Mutating a minibinder against IscR

The target is the bacterial HTH-type transcriptional regulator IscR.

Target sequence: MISRTSAYAIQLLCYLAEKEEKEREKSKGVFEPVFVYDIADKVGVPRNFLSKIAVVLAKKGILGSQKGPKGGVFLKVSPDKITLYDICEIFGENILKSDCILGNPQCGDSVACPMHNFWKKERERFLDYLRKTTISKLISKK

Starting binder sequence: DPTATARRYAEALRRFLDMVDLGEPFTEADEREARRVLRAAQRWWMEQFRRRGPDGDFSPEERLAFMVFAQASLRFQ

Co-folded model of the target and the binder:
Amino acid sequence: MISRTSAYAIQLLCYLAEKEEKEREKSKGVFEPVFVYDIADKVGVPRNFLSKIAVVLAKKGILGSQKGPKGGVFLKVSPDKITLYDICEIFGENILKSDCILGNPQCGDSVACPMHNFWKKERERFLDYLRKTTISKLISKK
Amino acid sequence: DPTATARRYAEALRRFLDMVDLGEPFTEADEREARRVLRAAQRWWMEQFRRRGPDGDFSPEERLAFMVFAQASLRFQ
């Protein structure tokens, strides 16, 4: 389970990736920028939160931006190179931390904790999914 | 009913996680309440693992609720 911030970022990137695919299929070859507020309205995400997310993604080099009446955001990185793990890493998801969920910084395989093995397995299974799942894969699953 | 209890803890903890993530006001009183709920959930989960063994054989809904509890633990501990 990921934060709403990471979920909104994924929606933004999927929207842009789908638009890029449609424009390529029409043989346009030109990917026009999209205003973030228009994306937010289309996908049902709060405008101000999506704008903040877009700024972060631009600083990380995932999005480009263009000023003016034909401006907005566009992908700078191919959707098949953006993993869900990358997005979670950018937004500092707590699940990426390997700390003990009982607050013991020395918790590991040798520490007797009734939840340790269960947590370790569930976390690694989820992280593996995040590493293997790209924006490209998400939009190909209709 | 263990599934319903897990759900109630997860719903309460998710509200605190969402407040922080969405940038809503989060006071010292909110932090203390989140920790209080977290400690109650922690005691309850410890008992479930004791009763049901190390693998627990938890339902899908219980597994999702545990992931919420774990994320709250990492944030509010």

All structures here are computed models, and the binding outcomes are predictions drawn from them rather than measurements.

The first trial combines L22V, M67R and A70N. L22, in the binder's first helix, rests on target R4 and F49; in the third helix, M67 touches target W119, and A70 touches I101 and W119. Introduced into the starting design, the mutations produce a large loss in predicted binding. The variant has no reliable pose, so its contacts are unknown. Placing charged and polar groups against a largely nonpolar surface is a plausible cause. The starting design remains the incumbent, the best so far.

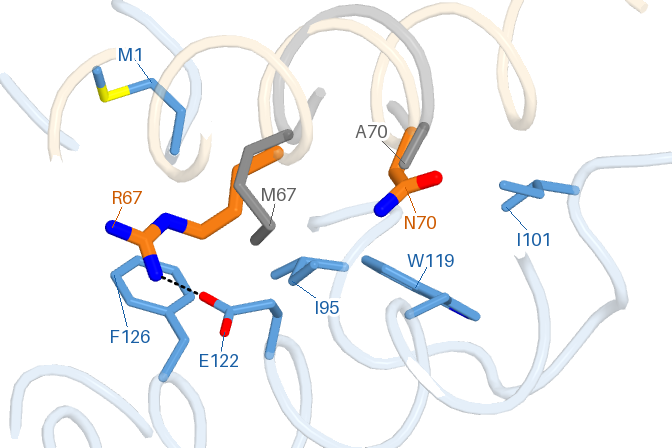
M67R and A70N near target I101 and W119, with old side chains in gray, new ones in orange and target residues in blue. Throughout, dashed lines are the polar contacts of just the one model drawn; only those that persist from model to model count as bonds in the text.

The second trial pairs L22F with D55N. L22 lies against target R4 and F49, while D55, in a loop, only grazes K121. The variant is predicted to be on par with the incumbent and is not kept. F22 additionally reaches target Y8, and N55 makes no lasting contact. The larger ring seems to fit, but brings no net benefit in this pairing.

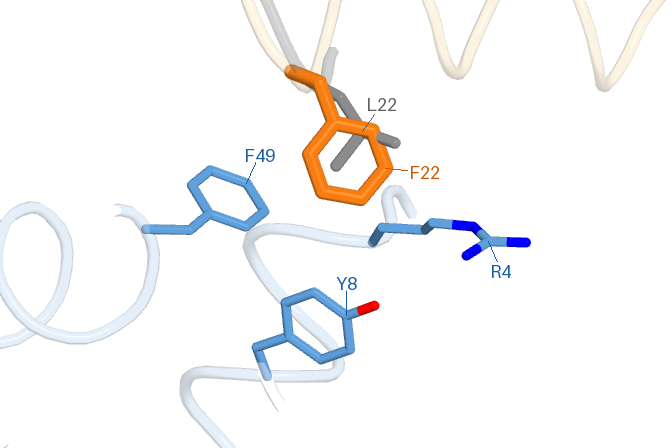
L22F beside target R4, Y8 and F49.

Next come F49L, F58L and R63H. The binder's F49, in the second helix, covers target P114, M115 and F118. Loop residue F58 and third-helix R63 also touch F118, and R63 forms a salt bridge with E122 near the like-charged R125. In silico, the combination looks like a wash, and the incumbent stays. Both leucines still meet F118, L49 loses P114, and H63 hydrogen-bonds to E122. Leucine appears able to supply much of the same nonpolar contact, although gains and losses may be cancelling.

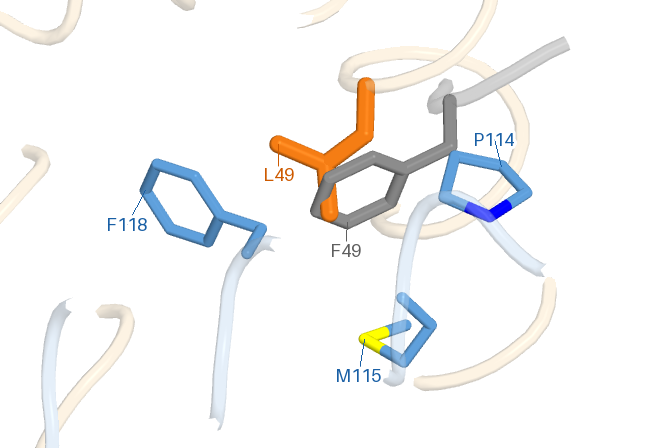
Binder mutation F49L beside target P114, M115 and F118.

The fourth trial makes D21H, D55E and L74M. D21, in the first helix, hydrogen-bonds to the backbone of target R4 and T5 and to the T5 side chain. D55 brushes K121, and third-helix L74 packs against N94, D99, I101 and W119. This variant is predicted to bind far less tightly than the incumbent. E55 gains a salt bridge to K121, but H21 loses the hydrogen bonds, M74 retains only W119, and binder D18 parts from R4. A new ion pair on a loop probably cannot repay so many losses.

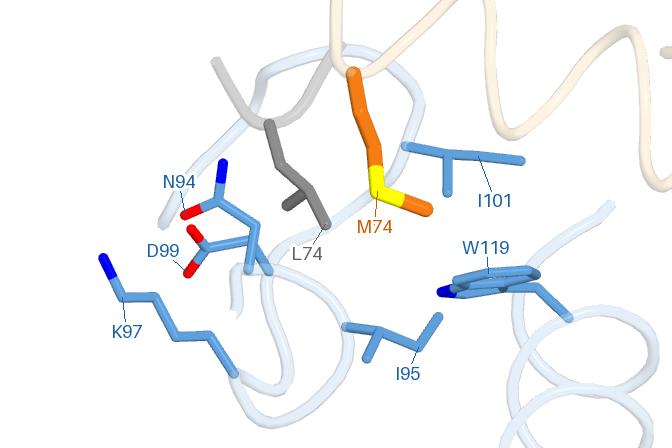
L74M among target N94, D99, I101 and W119.

The fifth trial introduces F69Y and R75Q, both in the third helix. F69 leans on target M115, and R75 has only glancing contact with N94. Together they produce a gain in predicted binding, and the variant becomes the incumbent. Y69 keeps M115, Q75 hydrogen-bonds to N94, and binder Q77 now touches G103. A shorter, neutral amide may suit N94 better than arginine does, but the two contributions cannot be separated.

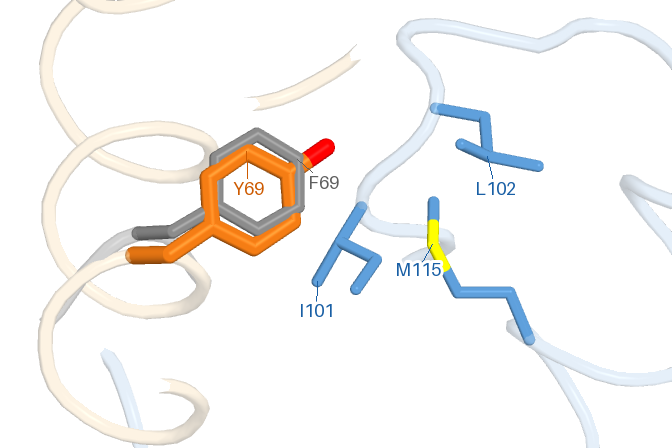
F69Y beside target I101, L102 and M115.

The sixth trial combines L22F, R50E and R63K. L22 touches target R4 and F49, second-helix R50 has no stable partner, and R63 contacts F118 and pairs with E122. The computed binding is weaker than the incumbent's, so the variant is dropped. F22 again adds Y8, E50 finds no partner, and K63 keeps F118 but loses the salt bridge. That loss could matter, yet the trial with R63H came out even, so the charge reversal at position 50 may also contribute.

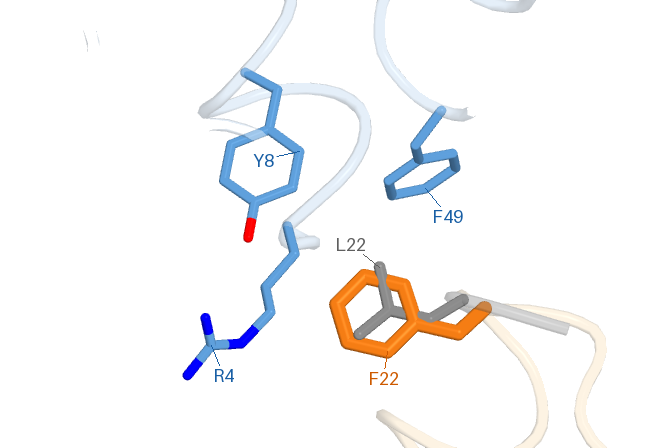
L22F near target R4, Y8 and F49.

The seventh trial takes F49L alone, at the binder position covering target P114, M115 and F118. In the model it looks like an upgrade, and it is carried forward. L49 keeps all three partners. Elsewhere, binder R63 and F66 now pack against E122, and a hydrogen bond to N94 passes from Q75 to the backbone of Q71. The smaller side chain may let the helices settle more closely. If so, F58L or R63H may have masked the benefit earlier, though the background also differed.

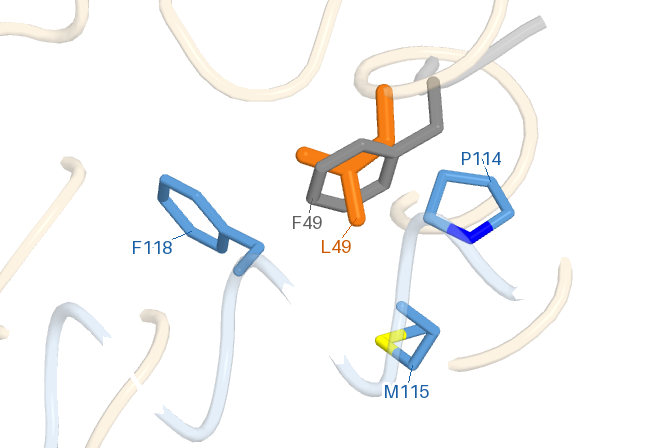
Binder mutation F49L against target P114, M115 and F118.

The eighth trial pairs M67H and Q71E in the third helix. In the incumbent, M67 lies among target W119, E122, R123 and F126, while Q71 touches I95 and bonds to N94 through its backbone. The variant is predicted to bind less tightly and is set aside. H67 hydrogen-bonds to E122 but loses R123. E71 gives up both contacts and sits near the like-charged E93, and binder L74 leaves W119. Poorer packing, together with an acid that finds no partner, may explain the decline.

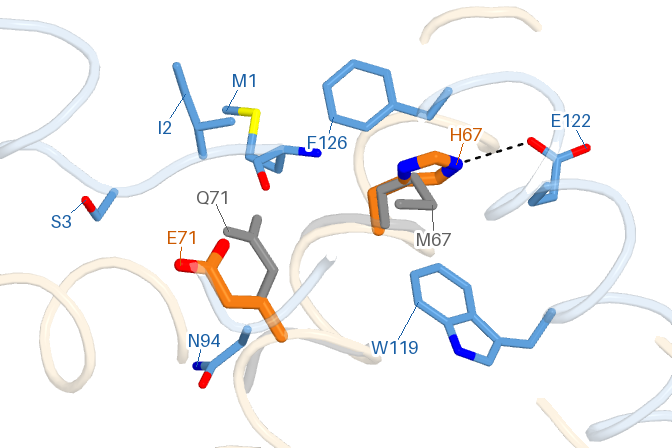
M67H and Q71E near target N94, W119, E122 and F126.

The ninth trial makes F66E and A70R. F66, in the third helix, contacts target I101, M115, F118, W119 and E122, and A70 sits one turn along, against I101 and W119. Introduced into the incumbent, the pair produces a large predicted loss and is rejected. No dependable pose emerges. Burying charges in this hydrophobic patch would be costly, and arginine probably cannot fit the space that holds alanine.

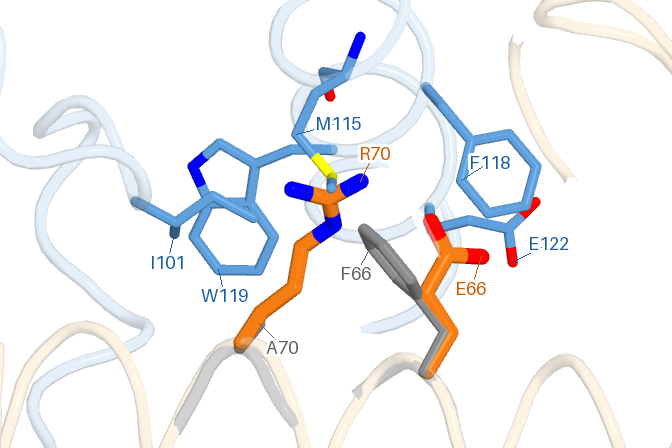
F66E and A70R, laid onto the earlier design's pose, beside target I101, M115, F118, W119 and E122.

The tenth trial is D18Q alone. D18, in the first helix, packs against target R4 and forms a salt bridge with it. The variant is predicted to be a looser binder, and aspartate stays. Q18 scarcely reaches R4. Glutamine can hydrogen-bond but carries no charge, so the missing ion pair is the likely cause.

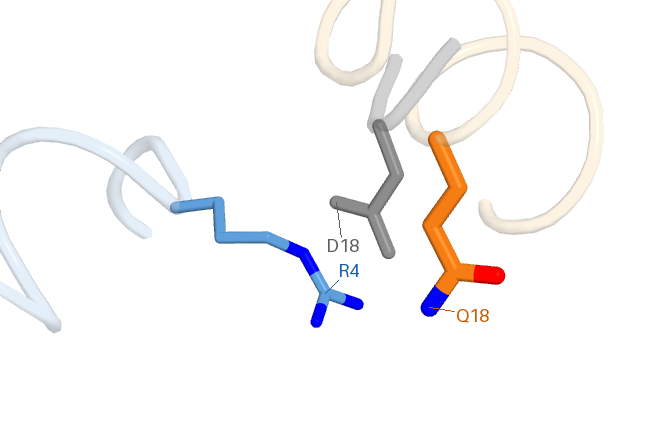
D18Q beside target R4.

The eleventh trial combines M67F and Q71V. M67 contacts target W119, E122, R123 and F126, and Q71 contacts N94 and I95. In silico this looks like a downgrade, and the incumbent stands. F67 keeps every partner and adds M1 and I95, but V71 makes only marginal contacts, and binder L74 again leaves W119. The rigid ring may displace its neighbors, or valine, a poor helix former, may be responsible. A residue can gain contacts while the design as a whole loses ground.

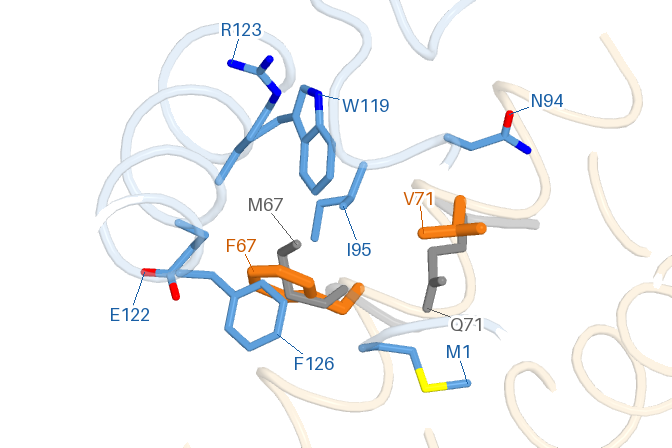
M67F and Q71V among target M1, N94, I95, W119 and F126.

The twelfth trial makes D21L and R63N. D21 hydrogen-bonds to target R4 and T5, and R63 pairs with E122. The variant is predicted to bind far less tightly than the incumbent and is discarded. L21 only skims R4, while N63 touches E122 without a salt bridge. Both trials that replace D21 fare very badly, suggesting that its carboxylate, well suited to accepting backbone hydrogen bonds at the start of a target helix, is an anchor.

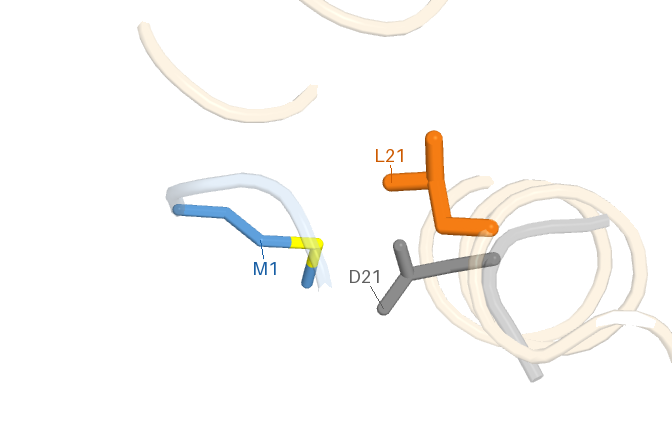
D21L near target M1, with the old binder laid onto the new pose.

The thirteenth trial introduces L22I, F66Y and Q71L. L22 touches target R4 and F49, F66 spans I101, M115, F118, W119 and E122, and Q71 meets N94 and I95. The mutations produce a large loss in computed binding and are not retained. I22 loses target F49. Y66 hydrogen-bonds to the M115 backbone but loses I101 and E122. L71 spreads over M1, N94, I95 and W119, while binder L74 loses the N94 and W119 contacts. The added hydroxyl and the new leucine may both disturb the seating of the third helix.

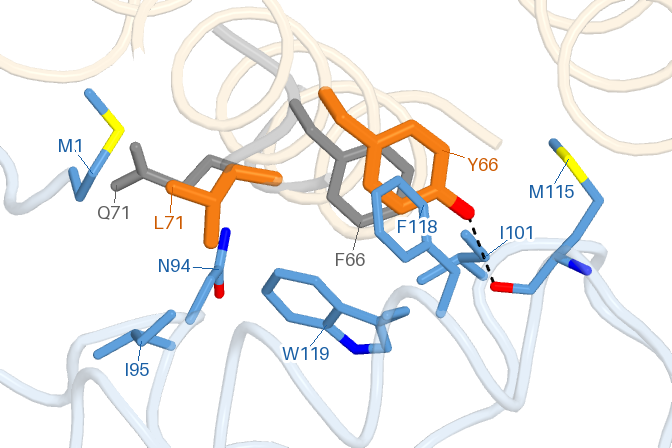
F66Y and Q71L among target N94, I95, I101, M115 and W119.

The fourteenth trial combines Y9H, R14K and Q71D. In the first helix, Y9 has no persistent target contact and R14 hydrogen-bonds to the backbone of target I2; Q71 contacts N94 and I95. The variant is predicted to be tighter and becomes the incumbent. H9 remains without a partner, and K14 preserves the bond to I2. D71 hydrogen-bonds to N94 and keeps I95, and binder Q75 regains its bond to N94. Like E71, D71 lies near E93, but its shorter side chain may place it well enough to offset the repulsion. No single mutation can be credited.

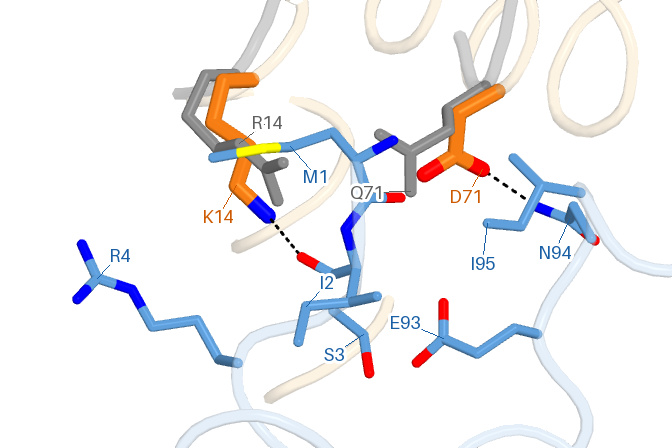
Q71D and R14K near target I2, E93, N94 and I95.

The fifteenth trial is M67Y alone. M67 now reaches target I95, W119, E122, R123 and F126. In the model the mutation looks like a downgrade, so methionine stays. Y67 hydrogen-bonds to E122 and touches M1 but abandons the other four partners, and binder L74 loses W119. That last contact disappears with histidine, phenylalanine and tyrosine at 67, suggesting that flexible methionine fits where rings disturb the packing.

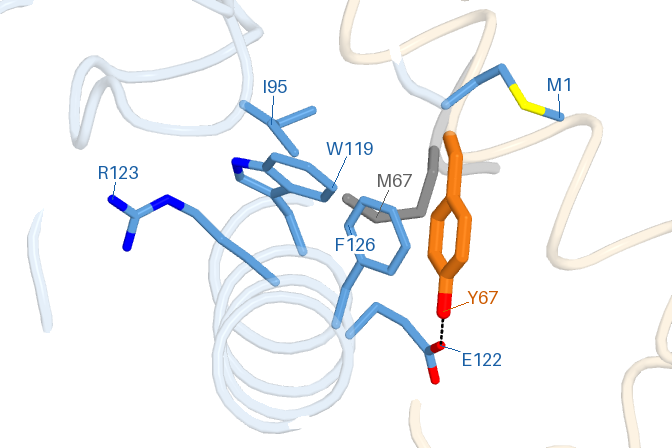
M67Y among target I95, W119, E122, R123 and F126.

The sixteenth trial makes F58L, D71N and L74T. F58 touches target F118, D71 contacts N94 and I95, and L74 packs against N94, I101 and W119. The variant is predicted to bind far less tightly and is rejected. L58 keeps F118, and N71 hydrogen-bonds to N94 and the M1 backbone but loses I95. T74 touches N94 and K97, leaving I101 and W119. As with L74M, the loss of leucine's packing is a likely contributor.

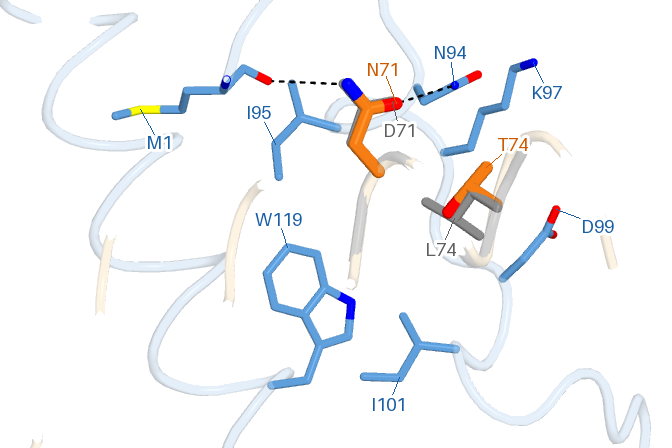
L74T and D71N near target N94, I95, I101 and W119.

The best design overall comes from the fourteenth trial and carries Y9H, R14K, F49L, F69Y, Q71D and R75Q. Its modeled interface is confident, and it is predicted to bind far better than the starting design.

Final binder sequence: DPTATARRHAEALKRFLDMVDLGEPFTEADEREARRVLRAAQRWWMEQLRRRGPDGDFSPEERLAFMVYADASLQFQ

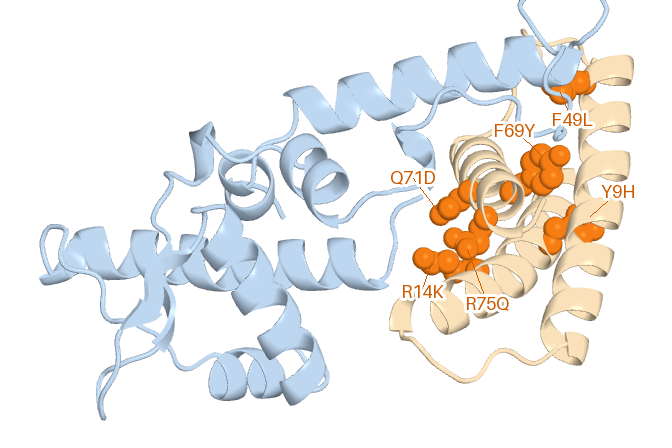
The final complex, with the target in pale blue, the binder in pale orange and side chains that differ from the start as orange spheres.

The predictions favor a binder that covers the target's hydrophobic surface around I101, M115, F118 and W119 with closely fitting nonpolar side chains. On the binder, that means phenylalanine at 66, flexible methionine at 67, small alanine at 70 and leucine at 74, with leucine preferred to phenylalanine at 49. Of these, only positions 49 and 67 are tested singly.

Around that core, the predictions favor aspartate at 18 to pair with target R4, aspartate at 21 to bond to R4 and T5, and arginine at 63 to pair with E122. Aspartate at 71 and glutamine at 75, both bonding to N94, belong to favorable combinations, as does tyrosine at 69 against M115. They argue against charged or polar replacements at 66 and 70, rings at 67, removal of either first-helix aspartate, and trading established packing for one new hydrogen bond or salt bridge.